# Designing a minibinder against an Aeromonas DinI family protein

The target is a DinI family protein from Aeromonas, or possibly one domain of it: MDIQQQERQIMILRIIIDKKQKLPNGTTEALQKEAARRLLTRWPELAIDVIRGQRNDVEVKRTTAEERDAILEVVQEVWEDPDSWMPAT

The starting binder is: EEEEEGEEERRRRRRRRWVRIFEIIVRRAGGLPSIREHLRVIAEVLREEEVPAEEYDEFRDALVRYLRRRGYRVHPAIGLYFQTLRALA

In silico complex, binder last:
């Protein structure tokens, strides 16, 4: 009996925040919401994943190069305006 | 009289150049009230000083250490901003 794993071919934005970085409570949840708010109108099937990890990083997968750059420009804007979404300390 | 310098000395010269760049960043960002303006200064200076994108990870780490040693608070967006800048470069 063969078991076949079906994988969805979905676009992914993964934002990794260094575990050692001190952040207000709820920051990862707020970032995920803000990224979704800004990105899902144009890319409604984009999977947005915000995790804590070994170092700060951003990954975009299963997009064209043009789409990757456009997504990353929006992420850059999110980081440029943290007062609009980041929880108060 | 000069001897041919090894890789360690090349790394030291690069770090000394980077410290001069850090000083420019601090001077330009000094007095600006928002993280948006600070991040824009960083991006502008990287461009003007022609720091190669492949150096951004090490440059970011060195900049963060430099700022912390001088008593500045380092906003959490700085790390991710560098990753976005590198990805778009």
């Amino acid at each position: 009996m063969d078991i076949q794993q079906q994988e969805r071919q979905i676009m992914i934005l993964r934002i990794i925040i260094d575990k050692k970085q001190k952040l207000p409570n709820g920051t990862t949840e707020a970032l995920q919401k803000e990224a979704a708010r800004r990105l899902l109108t144009r890319w409604p099937e984009l999977a947005i994943d915000v995790i804590r990890g070994q170092r700060n990083d951003v990954e975009v997968k299963r997009t064209t190069a043009e789409e990757r750059d456009a997504i990353l420009e929006v992420v850059q804007e999110v980081w440029e305006d943290p007062d609009s979404w980041m929880p108060a300390t | 009289e000069e001897e041919e310098e090894g890789e360690e000395e090349r790394r030291r010269r690069r770090r000394r150049r980077w410290v001069r760049i850090f000083e420019i960043i601090v001077r330009r960002a000094g007095g600006l009230p928002s993280i948006r303006e600070h991040l824009r200064v960083i991006a502008e200076v990287l461009r003007e000083e022609e720091v190669p994108a492949e150096e951004y990870d090490e440059f970011r780490d060195a900049l963060v250490r430099y700022l912390r040693r001088r008593g500045y608070r380092v906003h959490p967006a700085i790390g991710l901003y560098f990753q976005t800048l590198r990805a778009l470069a």

All structures and binding effects here are predicted by computer, not measured.

## Valine in place of Ala87

The binder's Ala87 makes a backbone hydrogen bond to the target's Arg68. What does valine do here?

It is predicted to diminish binding. No reliable pose emerges, perhaps because a branched side chain crowds this helical position.

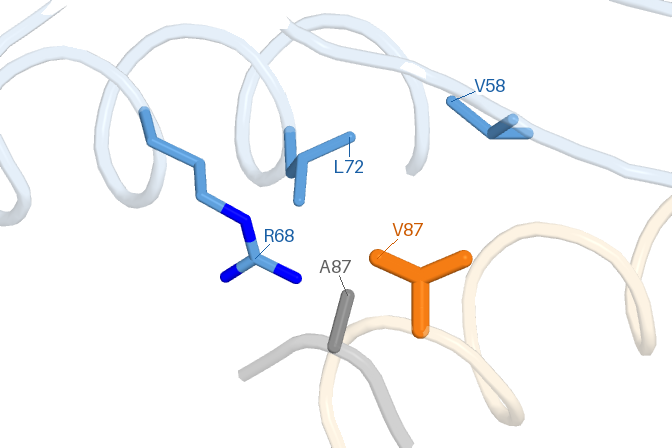
Valine in place of Ala87 near Val58, Arg68 and Leu72, with the old side chain gray, the new one orange and target residues blue. Dashes in these pictures mark polar contacts in a single prediction; the text goes by what most predictions agree on, which may be fewer bonds.

## Phenylalanine in place of Leu88

The binder's Leu88 rests against the target's Asp69, Leu72 and Glu73. How does phenylalanine compare?

Predicted binding diminishes, and the binder's placement becomes uncertain. A rigid ring may fit this helix surface less well.

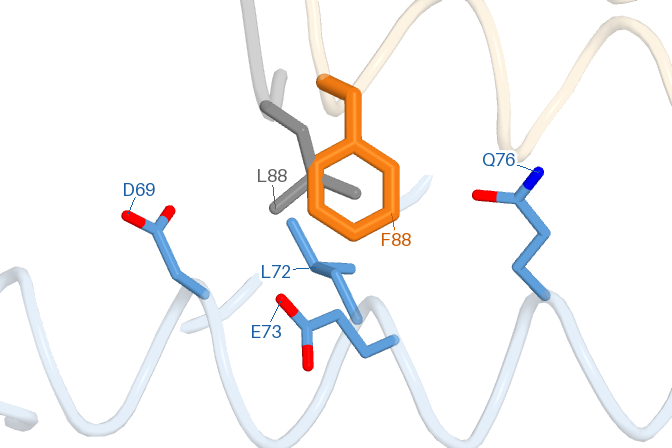
Phenylalanine in place of Leu88, near the target's Asp69, Leu72 and Glu73.

## Glutamate in place of Arg36, threonine in place of Ala87

The binder's Arg36 touches the target's Glu80, hydrogen-bonds to its backbone and forms a salt bridge with Asp81, while Ala87 bonds to the target's Arg68. What follows from replacing both?

The pair is predicted to diminish binding sharply, leaving no dependable pose. Glutamate may repel the target's acids, but threonine could also contribute.

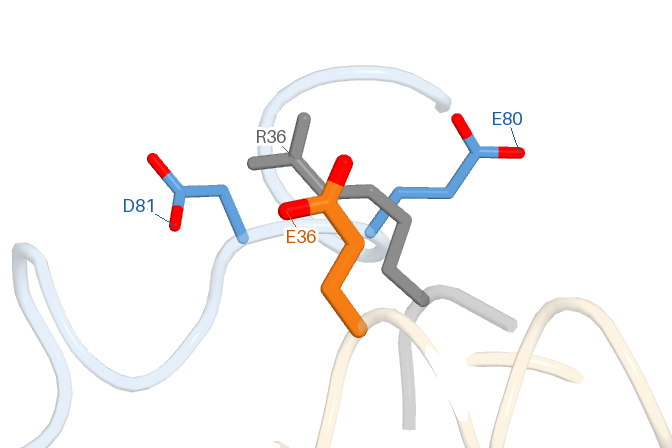
Glutamate in place of Arg36, near the target's Glu80 and Asp81.

## Aspartate in place of Arg36, glutamine in place of Ala87

The same binder residues hold the target's Glu80, Asp81 and Arg68. How do these replacements fare?

Predicted binding again diminishes greatly, with no trustworthy pose. Charge repulsion at 36 and crowding at 87 are plausible but cannot be separated.

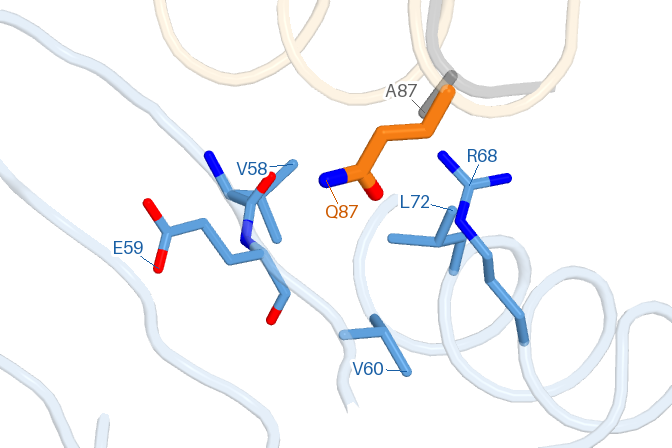
Glutamine in place of Ala87, laid onto the earlier pose near the target's Val58, Arg68 and Leu72.

## Leucine in place of Ile35, glutamate in place of Pro76

The binder's Ile35 touches the target's Pro82, while Pro76 meets the target's Leu23 and makes a backbone hydrogen bond to Gln21. What happens when both change?

Together they are predicted to diminish binding greatly, and the pose is unresolved. Losing proline may loosen the start of the binder's fourth helix, though leucine could matter too.

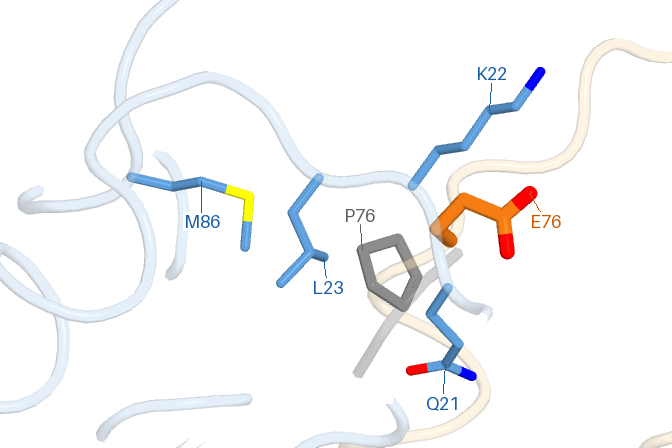
Glutamate in place of Pro76, near the target's Gln21, Leu23 and Met86.

## Histidine in place of Leu88

The binder's Leu88 contacts two target acids, Asp69 and Glu73, along with Leu72. What about histidine?

This replacement is predicted to diminish binding and gives no clear pose. A polar ring probably covers Leu72 poorly.

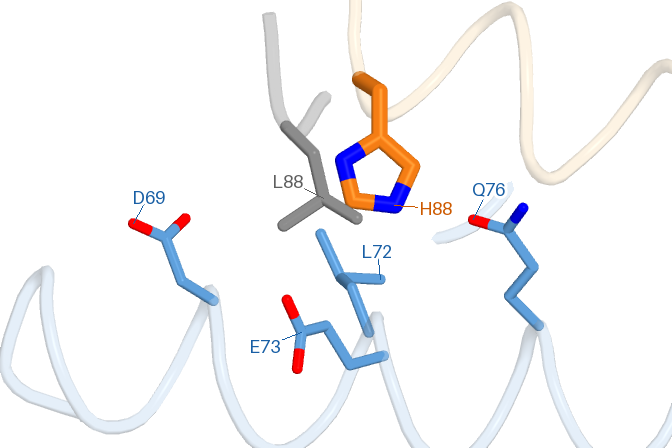
Histidine in place of Leu88, near the target's Asp69, Leu72 and Glu73.

## Arginine in place of Leu80

The binder's Leu80 nestles against the target's Ile15, Asn56 and Trp79. What is arginine's effect?

Predicted binding diminishes steeply. The binder has no reliable placement, likely because a long, charged side chain suits this largely nonpolar patch badly.

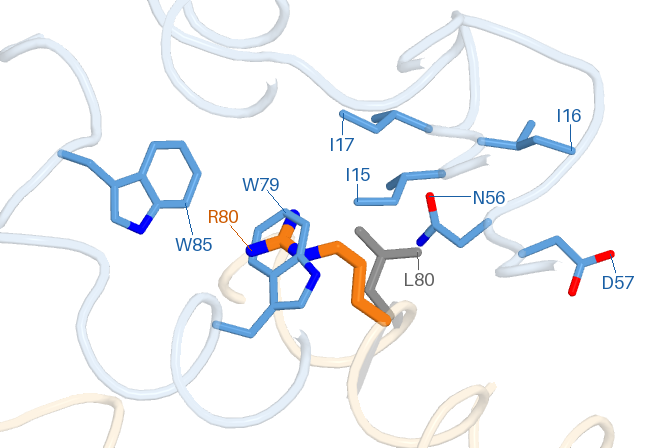
Arginine in place of Leu80, laid onto the earlier pose near the target's Ile15, Asn56 and Trp79.

## Isoleucine in place of Leu88

Isoleucine is an isomer of the binder's Leu88, which lies on the target's Asp69, Leu72 and Glu73. Does the difference matter?

It does: isoleucine is predicted to diminish binding, leaving the pose in doubt. Shape seems to count alongside hydrophobicity.

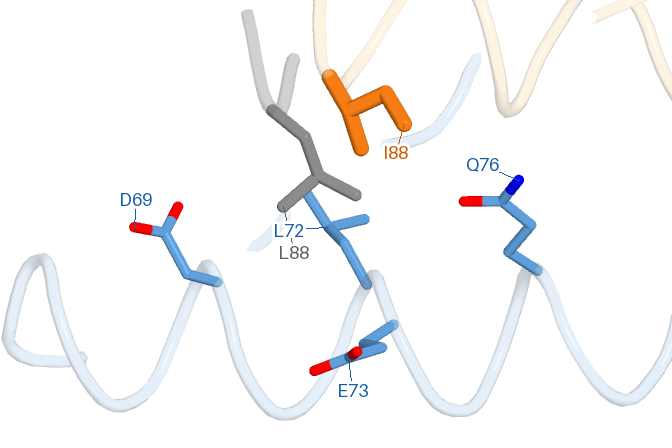
Isoleucine in place of Leu88, near the target's Asp69, Leu72 and Glu73.

## Arginine in place of Glu44

The binder's Glu44, in its second helix, has no lasting target contact. What does reversing its charge do?

The reversal is predicted to boost binding, and this design becomes the running best. Arg44 makes no lasting contact either. Elsewhere, the binder's Arg36 shifts its salt bridge from Asp81 to Glu80, its Leu80 gains Ile17, and its Pro76 leaves Leu23. Contacts offer no direct explanation, though positive charge may complement the target's acidic helix from a distance.

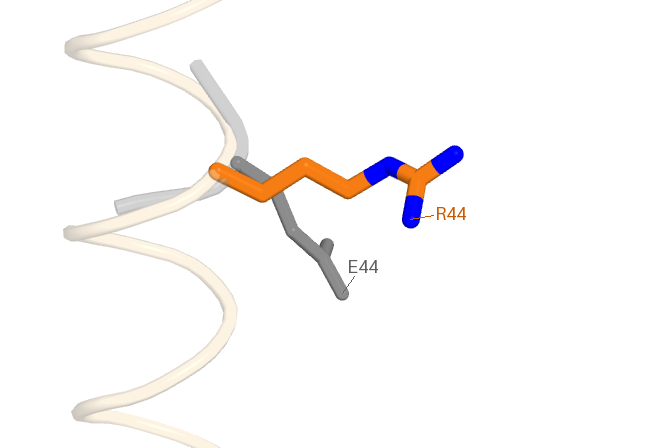
Arginine in place of Glu44, with no target residue close enough to draw.

## Methionine in place of Leu88

In the running best, the binder's Leu88 touches the target's Asp69 and Leu72. How does flexible methionine fare?

Binding is predicted to diminish. Met88 meets Leu72 and Glu73 but not Asp69. The binder's Tyr81 gains a hydrogen bond to Gln76, while its Arg86 nears the target's like-charged Arg55. Leucine's compact fork may simply fit better.

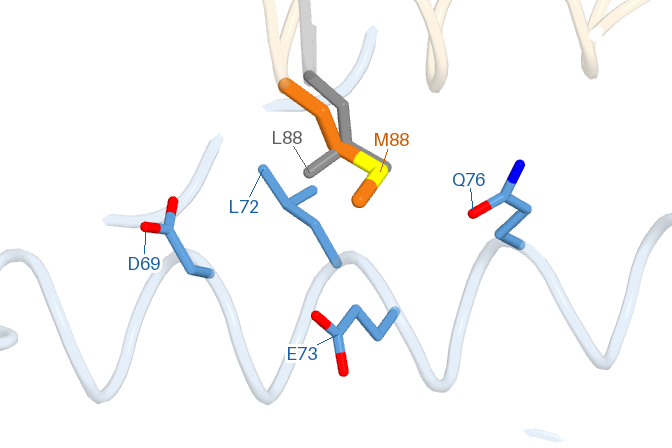
Methionine in place of Leu88, near the target's Asp69, Leu72 and Glu73.

## Histidine in place of Arg40

The binder's Arg40 lies against the target's Glu80 and forms a salt bridge with it. What changes with histidine?

Histidine is predicted to boost binding and joins Arg44 in the running best. It still touches Glu80, now with a hydrogen bond, and may suffice because Arg36 already supplies a charge there. The binder's Leu80 gains a backbone hydrogen bond to Trp79, and its Pro76 loses Met86. The target's Arg55 pairs with the binder's Asp57 but also lies near its Arg86.

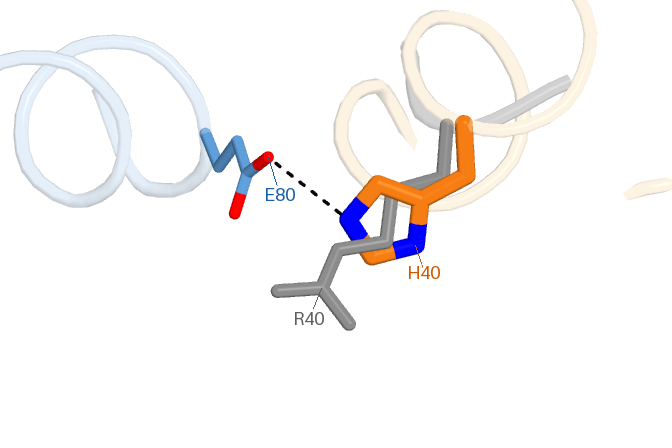
Histidine in place of Arg40, beside the target's Glu80.

## Aspartate in place of Leu88

The binder's Leu88 now spans the target's Asp69, Leu72 and Glu73. What would aspartate do?

Predicted binding diminishes drastically, without a credible pose. Aspartate probably repels both acids while leaving Leu72 uncovered.

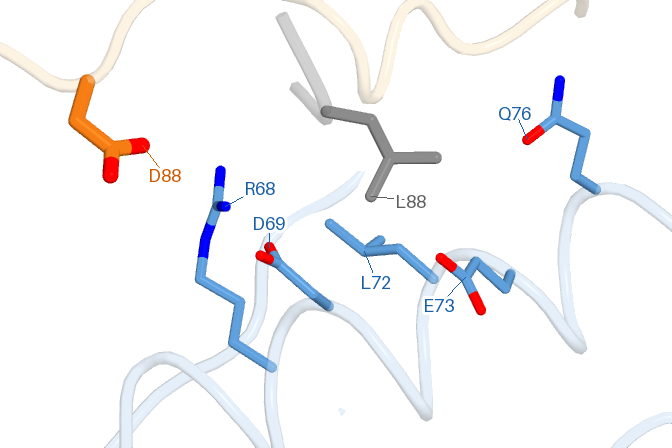
Aspartate in place of Leu88, laid onto the earlier pose near the target's Asp69, Leu72 and Glu73.

## Threonine in place of His40, alanine in place of Thr84

The binder's His40 hydrogen-bonds to the target's Glu80, while Thr84 touches the target's Leu72 and Gln76 and hydrogen-bonds to Trp79. How do smaller residues compare?

They are predicted to diminish binding greatly, and no firm pose remains. Threonine may fall short of Glu80, and alanine lacks a hydroxyl, so either could be responsible.

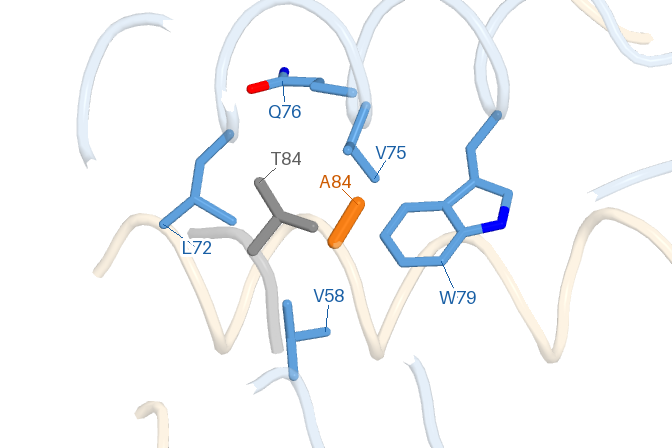
Alanine in place of Thr84, near the target's Leu72, Gln76 and Trp79.

## Tyrosine in place of Leu88

What happens when tyrosine takes over the binder's Leu88 site on the target's Asp69, Leu72 and Glu73?

Binding is predicted to diminish severely, and the pose is uncertain. As with the other rings, poor fit seems likely.

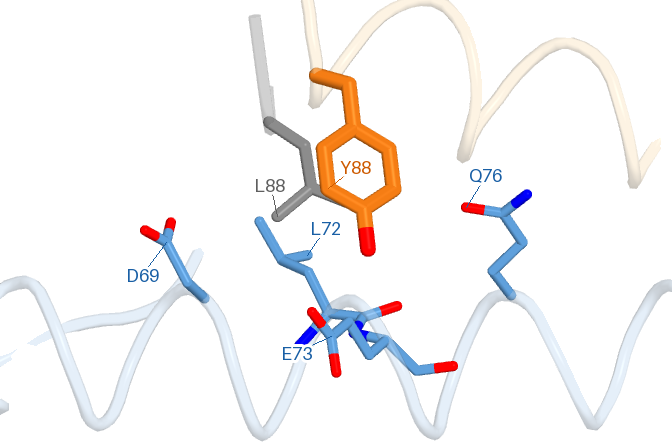
Tyrosine in place of Leu88, near the target's Asp69, Leu72 and Glu73.

## Valine in place of Tyr81

The binder's Tyr81 covers the target's Gln76, Trp79 and Glu80, hydrogen-bonding to the last. How does valine do?

It is predicted to diminish binding greatly. Val81 reaches only Trp79, and the binder's Ile35 and Arg36 lose packing against Pro82 and Glu80. New contacts, including a salt bridge from the binder's Arg47 to Glu73, apparently cannot replace the ring's broad coverage.

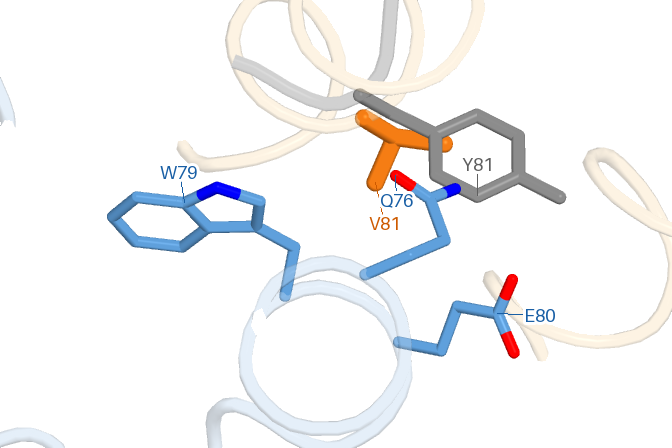
Valine in place of Tyr81, near the target's Gln76, Trp79 and Glu80.

## Serine in place of Leu80

The binder's Leu80 now touches the target's Ile17, Asn56 and Trp79, with a backbone hydrogen bond to Trp79. What is serine's effect?

Predicted binding diminishes sharply, with no convincing pose. Serine's result, like arginine's, suggests that this patch needs nonpolar bulk.

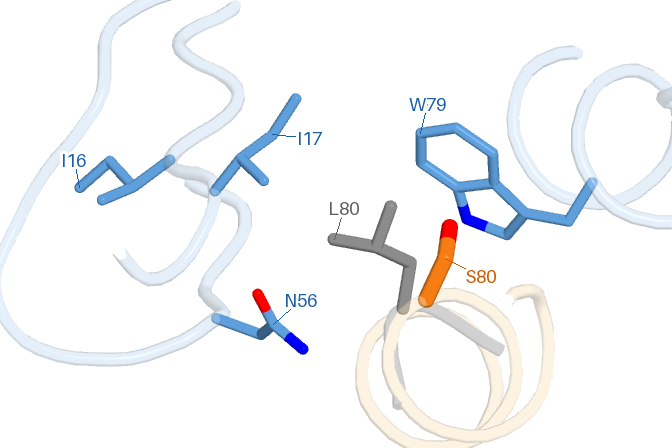
Serine in place of Leu80, laid onto the earlier pose near the target's Ile17, Asn56 and Trp79.

## Isoleucine in place of Ala87

The binder's Ala87 retains its backbone hydrogen bond to the target's Arg68. What does isoleucine bring?

It is predicted to diminish binding greatly. Ile87 reaches the target's Val58 and Leu72, but the Arg68 bond disappears, as do salt bridges from the binder's Asp57 and Arg86. Extra bulk may push the helix end away, consistent with valine's result.

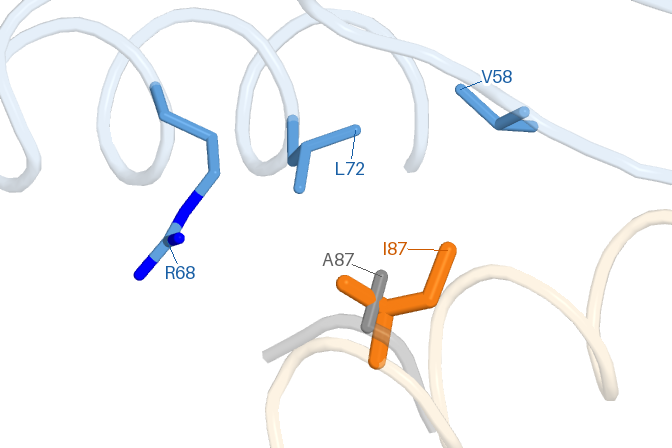
Isoleucine in place of Ala87, near the target's Val58, Arg68 and Leu72.

## Threonine in place of Ser34, isoleucine in place of Gln83

The binder's Ser34 sits in a loop without lasting target contact, while Gln83 touches the target's Asn56 and Asp57. How does this pair fare?

A large boost in binding is predicted, making this the running best. Thr34 also lacks lasting contact, whereas Ile83 meets the target's Asn56, Val58 and Trp79. The binder's Thr84 gains a hydrogen bond to Gln76, and its Pro76 regains Met86. Charged contacts with the target's Arg55 and Asp57, both attractive and repulsive, vanish. Added nonpolar packing is the likeliest reason, although neither replacement is tested alone.

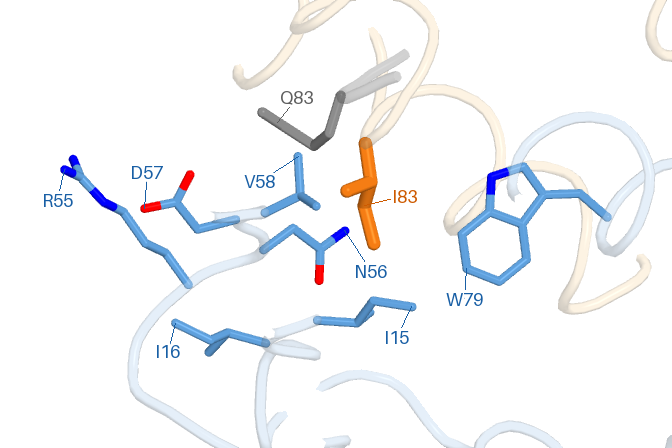
Isoleucine in place of Gln83, near the target's Asn56, Val58 and Trp79.

## What the predictions favor

The best design overall carries Thr34, His40, Arg44 and Ile83. Its interface is modelled with confidence, and these replacements together are predicted to boost binding greatly over the start.

Its sequence is: EEEEEGEEERRRRRRRRWVRIFEIIVRRAGGLPTIREHLHVIARVLREEEVPAEEYDEFRDALVRYLRRRGYRVHPAIGLYFITLRALA

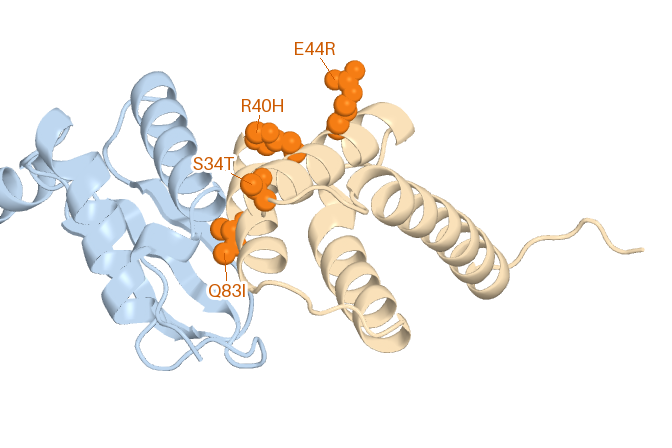
The final complex, with the target pale blue, the binder pale orange and the replaced side chains as orange spheres.

The predictions favor a binder whose fourth helix surrounds the target's Trp79. That means nonpolar bulk at binder position 80 and probably 83, a broad tyrosine at 81, and probably threonine's hydroxyl at 84. At the helix end, small Ala87 preserves the backbone bond to the target's Arg68, and Leu88 suits the target's Leu72 better than any alternative tried.

On the binder's second helix, they favor Arg36 and His40 facing the target's Glu80, with arginine over glutamate at 44. The binder's Ile35 and Pro76 add nonpolar contacts with the target's Pro82 and Met86, though these two are tested only together.

The choices to avoid are charged or small polar residues at 80, a small side chain at 81, branched bulk at 87, rings or acids at 88, and probably acids at 36.